# Lab notebook: a 68-residue minibinder against a phosphoglycolate phosphatase

## The target and the starting design

The target is a phosphoglycolate phosphatase from Planctomycetota, an enzyme that removes the phosphate from phosphoglycolate; the sequence used may be one domain of it. The outcomes below rest on computed interface predictions, not on measured affinities, and the structures are computed too.

Target sequence: MMKAIKGLIFDLDGTLADTLADIADAVNAGLEAFGLPRRSNEDVRAWIGEGMPLLCQRAIAGREDIPLDEMIAVVREHYRVNRLNKVKLYPGVPELLDELVRRNVLLAILTNKPHEHTEAMCAVLFARWPLVAVEGYRQEAFRKPDPRVALRLVEKMGLTPGQVMLVGDSSTDMHTAKNAGLTAVGATWGYRARRELIDAGAKHLIDRADELLALL

Starting binder sequence: MTESDRDMSREELAERRRRNRLRARLMVLRIKVEADGVSVRAVIAELEESDDPDDRDFLKMVKRNLLR

Predicted starting complex, target first:
Amino acid sequence: MMKAIKGLIFDLDGTLADTLADIADAVNAGLEAFGLPRRSNEDVRAWIGEGMPLLCQRAIAGREDIPLDEMIAVVREHYRVNRLNKVKLYPGVPELLDELVRRNVLLAILTNKPHEHTEAMCAVLFARWPLVAVEGYRQEAFRKPDPRVALRLVEKMGLTPGQVMLVGDSSTDMHTAKNAGLTAVGATWGYRARRELIDAGAKHLIDRADELLALL
Amino acid sequence: MTESDRDMSREELAERRRRNRLRARLMVLRIKVEADGVSVRAVIAELEESDDPDDRDFLKMVKRNLLR
């Protein structure tokens, strides 16, 4: 028996909020500290979604003279100060969240963005909507696609996995949904290609935020 | 690449990594000074109390780059 959807877990970067410009600024501040050339927003876009250590590792491109932990430190500190400068919610996202709340759908955020940034940003960006929880990256063992934080969010909602969709813009989100037994929904407007979402096993693809409502 | 270049490269790599740690530390401090109002003078006073060789080098960097 198929259960009605009662809860939604969203990725943040590339799904609810366009954070690319601020993340790219932080990456480039790190590169500048070491006298390295800037990277384009398109390069940085390809690296978002798998956590800050991997983002930084990709940005320094195998340079052995750049200690990874120190690159992370600069990027983290720059982003702490600048994470809300250019960020915007994607078109249709505020209206979608309004309607989901009206329908009594439970909402949570799950992201591989470090929890300190996630908590601070979501307090500003999503103050208007009740979220059951906001969970960012705390420990490598639990980062997506590990399902355990997603399953904890489902428990906090008082739901079963079959009642929850996970919405994200990357293969990591699709794999998280599969690993947790959630319905995988790929948002095509984000940072990763449509083909990546298909290959990762997205159950549904949506091209605009409001299309999510037809899946409920 | 010669054997001499390879040997010098390992020692040079270690020193470059050390210098890059100090450069990162300087950038983090610069951000905090500009955004949070951290006192450069207070940082200098704390560094002057330290026996750590990296703190001594960092102190020189701070004086050179963050004092006018």

In the starting model, one long binder helix, helix 2, supplies all the contacts. Its early part lies along a target loop, where binder Leu13, Arg16 and Arg17 meet target Glu64 and Asp65. In the middle, binder Asn20 and Ala24 rest against target Phe34, while Met27 and Val28 face target Ala33, Ala73 and Val74. Towards its far end, Ile31, Lys32, Ala35 and Asp36 meet the target helix that carries Glu77, His78, Arg80 and Val81.

The site is therefore mixed: acidic at the loop, greasy in the middle, and both charged and greasy at the far end. Each trial below changes one or two binder residues in the running best, which at the outset is the starting design.

## Trial 1: Ala24Trp + Val28Phe

Both swaps put large aromatic rings in the middle of helix 2. The double variant comes out far behind in the prediction, and the starting design remains the running best. Before the change, Ala24 sits against target Phe34 and Glu70, and Val28 against Ala73, Val74 and Glu77. Afterwards the model gives no dependable placement for the binder, so the new contacts can't be read. A plausible reason is size, since both new side chains are much bulkier than the ones they replace. The pair is tested together, so neither swap can be blamed alone.

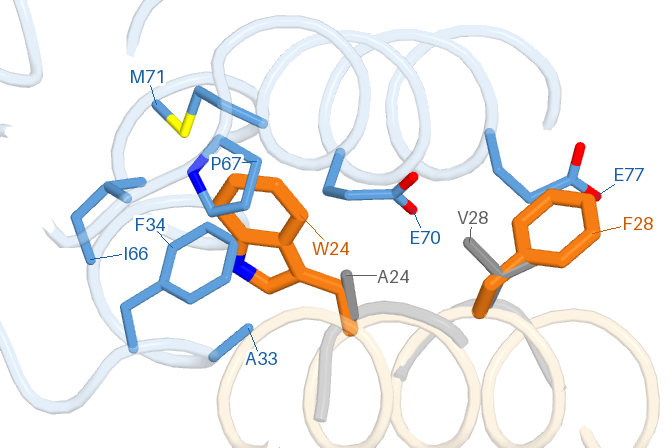
Ala24Trp + Val28Phe laid onto the earlier design's pose, with the old side chains gray, the new ones orange and target residues including Phe34, Glu70 and Glu77 blue. Here and below, any dashes link polar atoms that lie close in one sampled model; some don't hold up in repeat predictions, and the text doesn't count them.

## Trial 2: Val28Thr + Asp36Leu

Here position 28 becomes polar, and position 36, near the end of the contact stretch, loses its charge. The pair is predicted to bind much worse, so the running best is unchanged. Val28 had been resting against target Ala73, Val74 and Glu77. Asp36 had been in a salt bridge with target Arg80, though with the like charge of Glu77 close by. The variant has no trustworthy pose. Thr is close to Val in size but brings a hydroxyl to a largely greasy contact, and Leu cannot form the salt bridge. Either loss may matter, and this trial does not separate them.

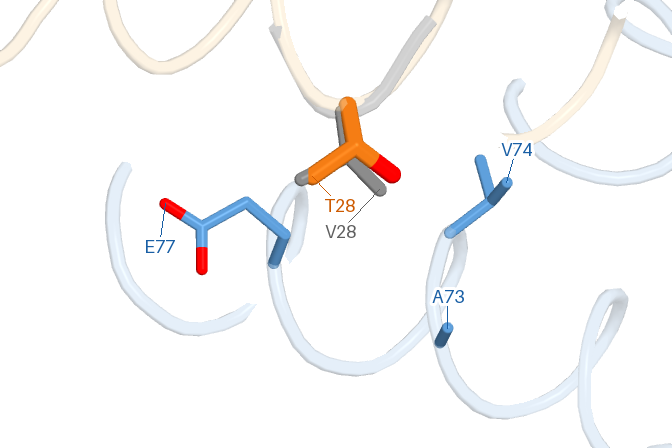
Val28Thr laid onto the earlier design's pose, with target Ala73, Val74 and Glu77.

## Trial 3: Val28Ala

This swap trims position 28 on its own. Predicted affinity is far lower, and the starting design stays in place as the running best. Val28 fills space beside target Ala73, Val74 and Glu77; the model cannot settle on a position for the Ala28 version. Because this is a single change, the loss belongs to it. The likely reason is that Ala offers less greasy surface to the same neighbours.

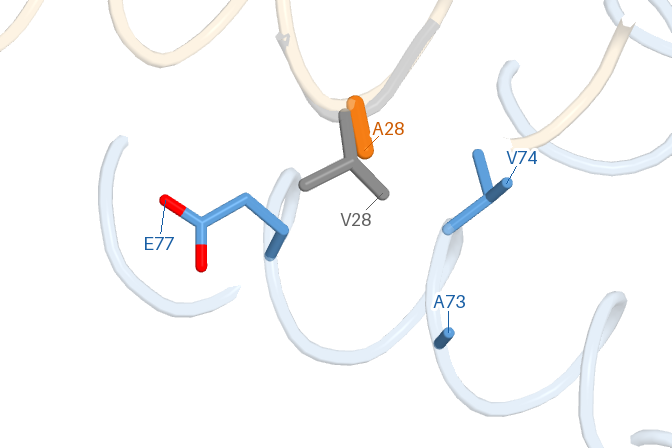
Val28Ala laid onto the earlier design's pose, with target Ala73, Val74 and Glu77.

## Trial 4: Leu13Glu

At the start of helix 2, a greasy side chain becomes an acidic one. The swap is predicted to be strongly deleterious, and it is not carried forward. Leu13 lies against target Glu64 and Asp65, two acidic loop residues. With Glu13 the predicted pose is no longer reliable. Charge offers a simple inference: a third negative group beside two others should be repelled, whereas neutral Leu is not.

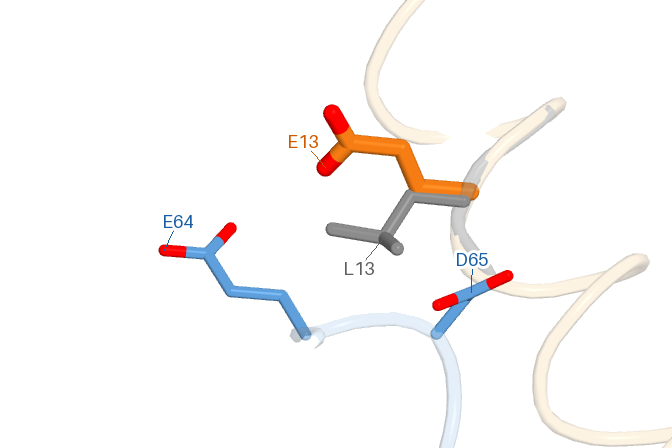
Leu13Glu laid onto the earlier design's pose, with target Glu64 and Asp65.

## Trial 5: Asp36Met

Position 36 is changed again, this time alone, from acidic to greasy. The variant comes out behind in the prediction, by a plain margin rather than a huge one, and the running best holds. Asp36 pairs with target Arg80 while sitting near the like charge of target Glu77. The model gives no firm placement with Met36, so its contacts are unknown. The loss of the salt bridge to Arg80 probably outweighs any relief from being close to Glu77.

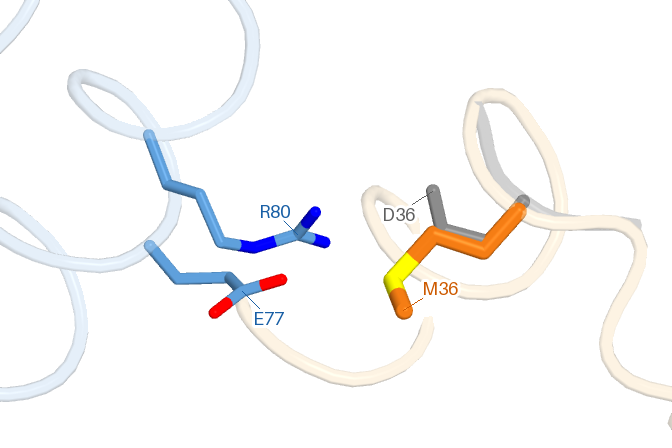
Asp36Met laid onto the earlier design's pose, with target Glu77 and Arg80.

## Trial 6: Met27Tyr

In the middle of helix 2, a flexible greasy side chain gives way to an aromatic one with a hydroxyl. This variant is predicted to bind far better, and it becomes the running best. Met27 touches target Ala33 and Val74. Tyr27 keeps both, adds target Ala29, and forms a hydrogen bond with target His78. Elsewhere, binder Arg17 loses its packing against target Glu64. The gain probably reflects the ring's wider greasy contact together with the new polar one; the trial does not show how much each contributes.

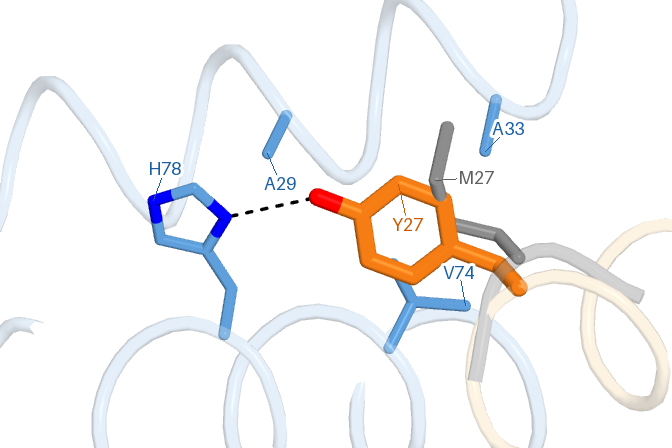
Met27Tyr, with target Ala29, Ala33, Val74 and His78.

## Trial 7: Asn20Met + Val28Tyr

Working now from the Tyr27 design, this trial makes position 20 greasy and position 28 large and aromatic. The double swap falls far behind in the prediction, and the Tyr27 design stays as the running best. Asn20 had been resting against target Phe34, with its side chain hydrogen-bonded to the backbone of target Asp65. Val28 had its usual place by target Ala73, Val74 and Glu77. No clear pose emerges for the variant. Met cannot replace the hydrogen bond of Asn, and Tyr is much bigger than Val, so both are suspects and neither is isolated.

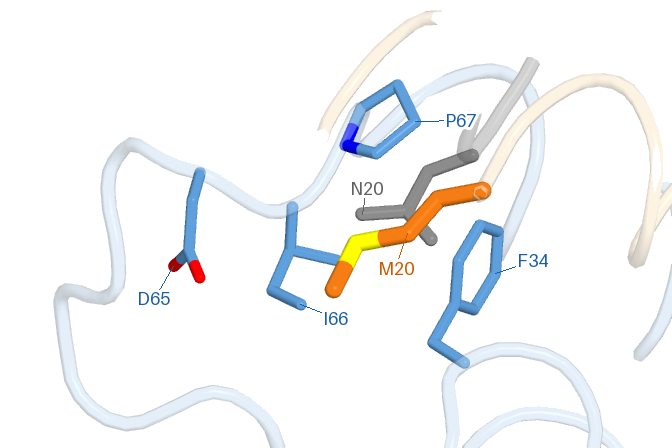
Asn20Met, with target Phe34, Asp65, Ile66 and Pro67.

## Trial 8: Asn20Glu

Position 20 is tested alone, its neutral amide replaced by an acid. Predicted affinity drops sharply, and the swap is dropped. The starting contacts are the ones just described: target Phe34, and the backbone of target Asp65. The model has no settled pose for Glu20. The likeliest explanation is charge, because the new negative group would lie close to acidic Asp65.

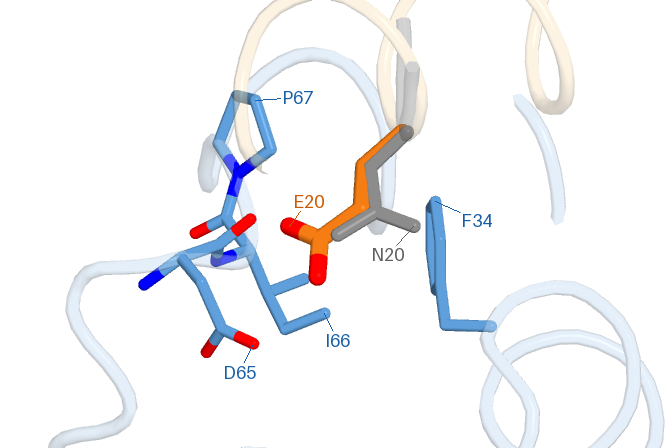
Asn20Glu laid onto the earlier design's pose, with target Phe34, Asp65, Ile66 and Pro67.

## Trial 9: Tyr27Phe + Val28Ala

One swap removes the hydroxyl from Tyr27; the other trims Val28. Together they are predicted to be strongly deleterious, and the running best does not move. Tyr27 had been touching target Ala29, Ala33 and Val74 and hydrogen-bonding to His78, a bond that Phe cannot make. Ala28 offers less surface to target Ala73, Val74 and Glu77. The resulting pose is not reliable. Val28Ala was already costly by itself in the starting design, so it may account for much of the loss here, and the effect of Tyr27Phe remains unknown.

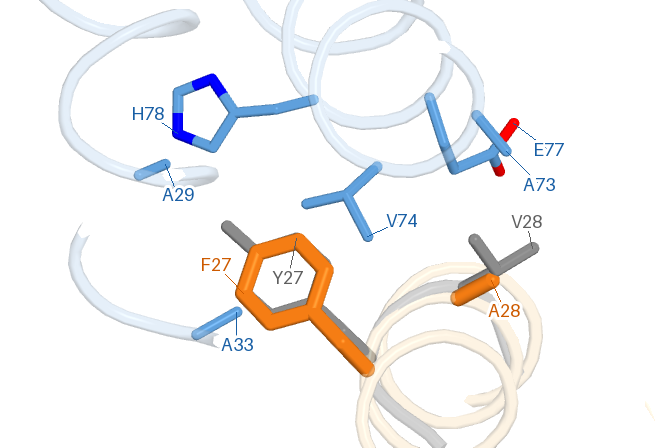
Tyr27Phe + Val28Ala, with target residues including Ala29, Ala33, Val74, Glu77 and His78.

## Trial 10: Val28Ile

Position 28 now grows by a single carbon and stays greasy. The variant comes out ahead in the prediction by a plain margin, and it is the new running best. Ile28 touches the same three target residues as Val28 did: Ala73, Val74 and Glu77. The list of contacts therefore doesn't explain the gain. A modest inference is that the slightly larger side chain fills the same spot more fully.

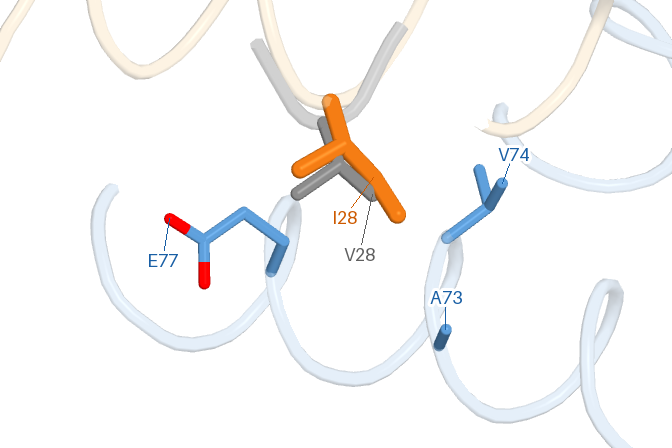
Val28Ile, with target Ala73, Val74 and Glu77.

## Trial 11: Asp5Trp + Tyr27Met

This trial changes helix 1 for the first time, turning acidic Asp5 into Trp, and returns position 27 to Met. The pair is predicted to bind better, a plain gain, and is carried forward as the running best. Asp5 had no steady contact with the target; Trp5 lies against target Arg63, Glu64 and Asp65. At position 27, the hydrogen bond to target His78 disappears, while Met27 touches target Glu32, Ala33 and Val74. The new contacts of Trp5 are a plausible source of the gain, since a large aromatic surface now covers part of the loop. Still, the two swaps arrive together, and no trial separates them.

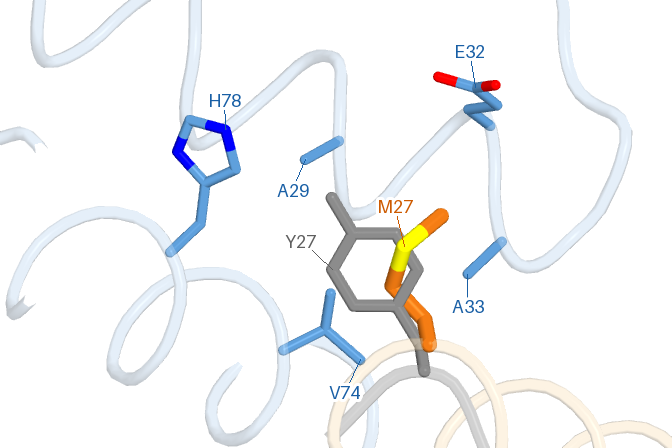
Tyr27Met, with target Ala29, Glu32, Ala33, Val74 and His78.

## Trial 12: Arg16Tyr

Near the start of helix 2, a positive side chain becomes a neutral aromatic one. It comes out far behind in the prediction, so Arg16 stays. Arg16 forms a salt bridge with target Asp65 and also rests against it, despite the like charge of target Arg63 nearby. Tyr16 only grazes Asp65. The loss of positive charge beside an acidic residue is the likely cause.

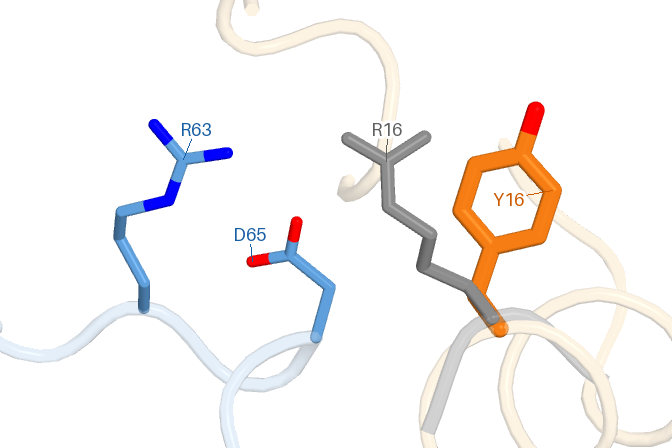
Arg16Tyr, with target Arg63 and Asp65.

## Trial 13: Ala24Arg + Ile31Met

One swap puts a long, charged side chain at position 24; the other exchanges one greasy residue for a more flexible one at position 31. Predicted affinity is much lower, and the running best stands. Ala24 had been tucked against target Phe34 and Glu70, and Ile31 against target Glu77, His78 and Val81. The variant has no dependable pose. Arg24 might have been expected to favor acidic Glu70, but any such attraction doesn't save the pair. Its bulk is a possible reason, though Ile31Met could also contribute.

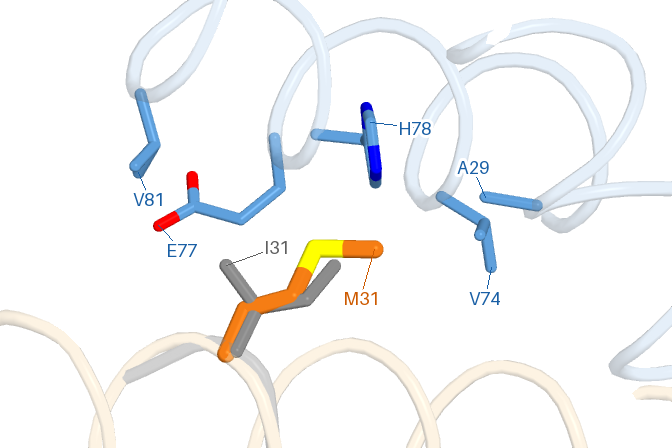
Ile31Met laid onto the earlier design's pose, with target residues including Val74, Glu77, His78 and Val81.

## Trial 14: Asn20Ala + Ile31Asn

Position 20 loses its amide, and position 31 turns from greasy to polar. The double variant is predicted to bind far worse, and neither swap is kept. In the running best, Asn20 touches target Phe34 and Pro67 and hydrogen-bonds to the backbone of Asp65, while Ile31 meets target Glu77, His78 and Val81. In the variant the binder moves elsewhere on the target: Ala20 lies loosely near Ala127, Arg128, Trp129 and Pro130, and Asn31 near Asn104, Leu106 and Leu159. Losing both the hydrogen bond and a greasy contact may weaken the hold on the original site, but the shares cannot be divided.

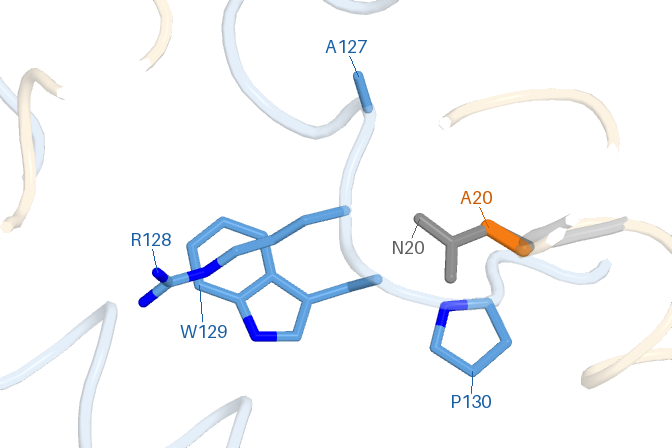
Asn20Ala, with the old binder laid onto the new pose and target Ala127, Arg128, Trp129 and Pro130.

## Trial 15: Ile31Leu + Ala35Ile

Both positions stay greasy; position 31 changes shape and position 35 grows. The pair comes out behind, a plain loss rather than a large one, and the running best is kept. Leu31 still meets target Glu77 and His78 but no longer Val81. Ile35 touches Val81, just as Ala35 did. Elsewhere, binder Met27 loses target Glu32, and Lys32 loses target Glu77. The likely reason is that the extra bulk at 35 and the new shape at 31 fit less well with their surroundings, though which swap matters more is unclear.

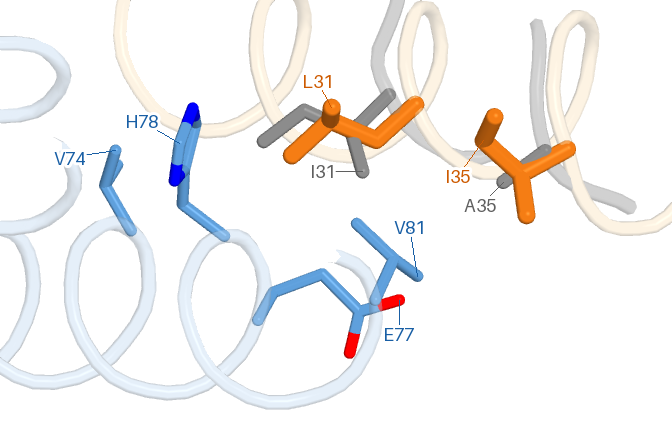
Ile31Leu + Ala35Ile, with target Val74, Glu77, His78 and Val81.

## Trial 16: Asp36Lys

The charge at position 36 is reversed. Predicted affinity falls by a large margin, and Asp36 remains. Asp36 had its salt bridge with target Arg80, with Glu77 of like charge nearby. With Lys36 the whole binder shifts to a different pose, in which this residue makes only a faint contact with target Gly158. A positive side chain would be repelled by Arg80, which probably disfavors the original arrangement, even with Glu77 close at hand.

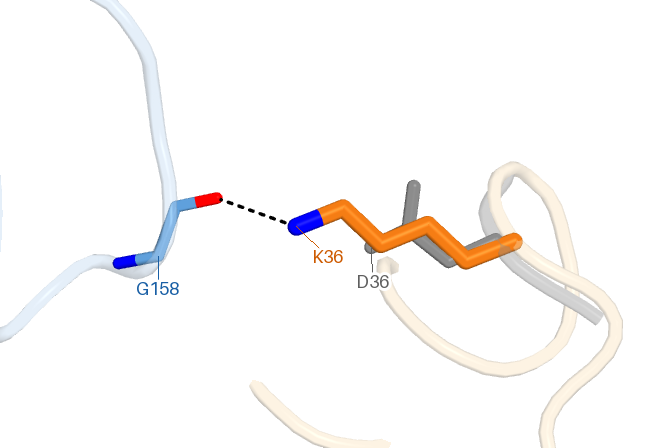
Asp36Lys, with the old binder laid onto the new pose and target Gly158.

## Trial 17: Leu13Tyr

Position 13 is revisited, with an aromatic side chain in place of Leu. The swap is predicted to be strongly deleterious, and the running best is unchanged. On its own contacts the result is surprising: Tyr13 still rests against target Glu64 and Asp65, and its side chain gains a hydrogen bond to the backbone of Glu64. The costs appear next door, where binder Trp5 loses target Glu64 and Asn20 loses target Pro67. Perhaps the larger ring disturbs these neighbours, but the lost contacts look small beside so large a drop.

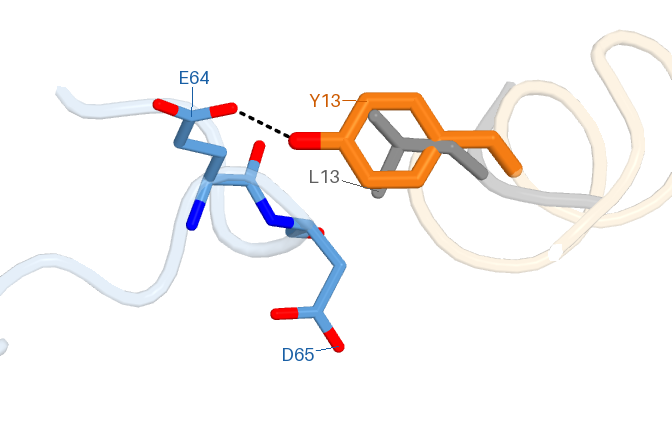
Leu13Tyr, with target Glu64 and Asp65.

## Trial 18: Lys32Arg + Asp36Glu

Each swap keeps its charge and changes only the side chain. The pair is predicted to be neutral, about level with the running best, which therefore stays as it was. Arg32 still rests against target Glu77 and now forms a salt bridge with it, but the like charge of target Arg80 is close. Glu36 keeps the salt bridge with Arg80 and the nearby like charge of Glu77. With the charge pattern preserved, little net change is a reasonable result.

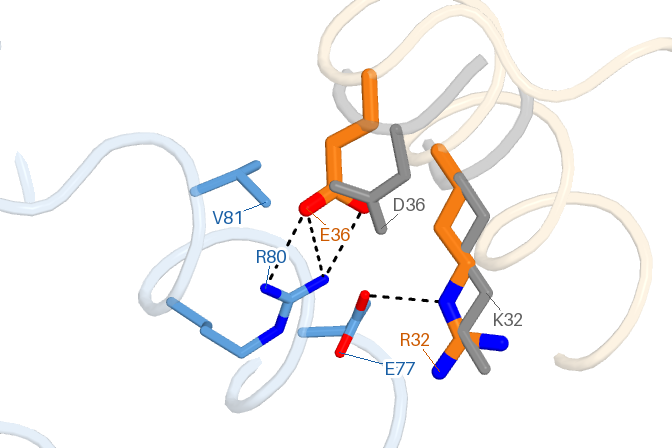
Lys32Arg + Asp36Glu, with target Glu77, Arg80 and Val81.

## The final design

The overall best is the design from trial 11. It differs from the start at two positions, Asp5Trp and Val28Ile, since position 27 has returned to Met. It is predicted to bind far better than the start, with a confidently modelled interface.

Final binder sequence: MTESWRDMSREELAERRRRNRLRARLMILRIKVEADGVSVRAVIAELEESDDPDDRDFLKMVKRNLLR

Beyond the contacts already described, the backbone of binder Thr2 forms a hydrogen bond with target Arg63.

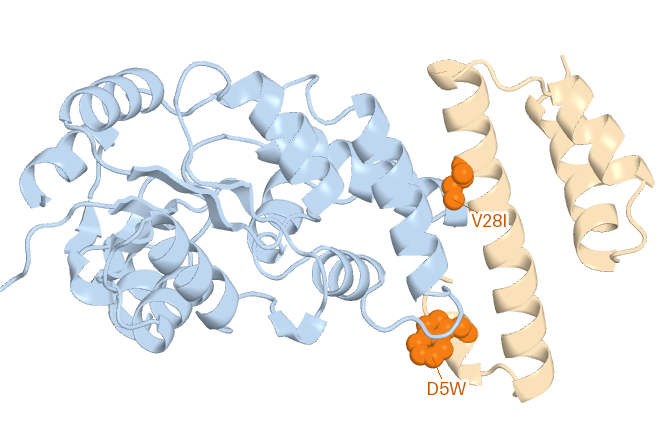
The whole final complex, with the target pale blue, the binder pale orange, and the side chains that differ from the start as orange spheres.

## What this target wants from a binder

The predictions favor a helix that matches the site's changing character along its length. At the acidic loop, position 16 calls for a positive side chain beside target Asp65, and position 13 for Leu: Glu and Tyr both cost heavily there. An aromatic residue at position 5 looks useful against target Arg63, Glu64 and Asp65, although Trp5 was only tested alongside another swap. Position 20 favors Asn, which reaches the backbone of Asp65; Glu fails alone, and Met and Ala fail in pairs.

In the middle, position 28 is the most closely tested. It wants a branched, greasy side chain, with Ile ahead of Val. Ala is too small, while Thr, Phe and Tyr all appear in losing pairs. Position 24 seems to want something small, though Trp and Arg were never tried there alone. Position 27 accepts more than one answer: Tyr beats Met in the starting design, yet Met sits in the final one.

At the far end, position 36 should be acidic to pair with target Arg80. Asp and Glu both appear suitable, whereas Met loses and Lys loses by more. Position 32 suits a positive side chain near target Glu77. Ile at 31 and Ala at 35 remain the favored choices, with the evidence coming only from pairs.

Above all, the predictions advise against adding negative charge by the acidic loop, removing the charges that pair with Asp65 and Arg80, and putting polar or oversized side chains into the greasy middle.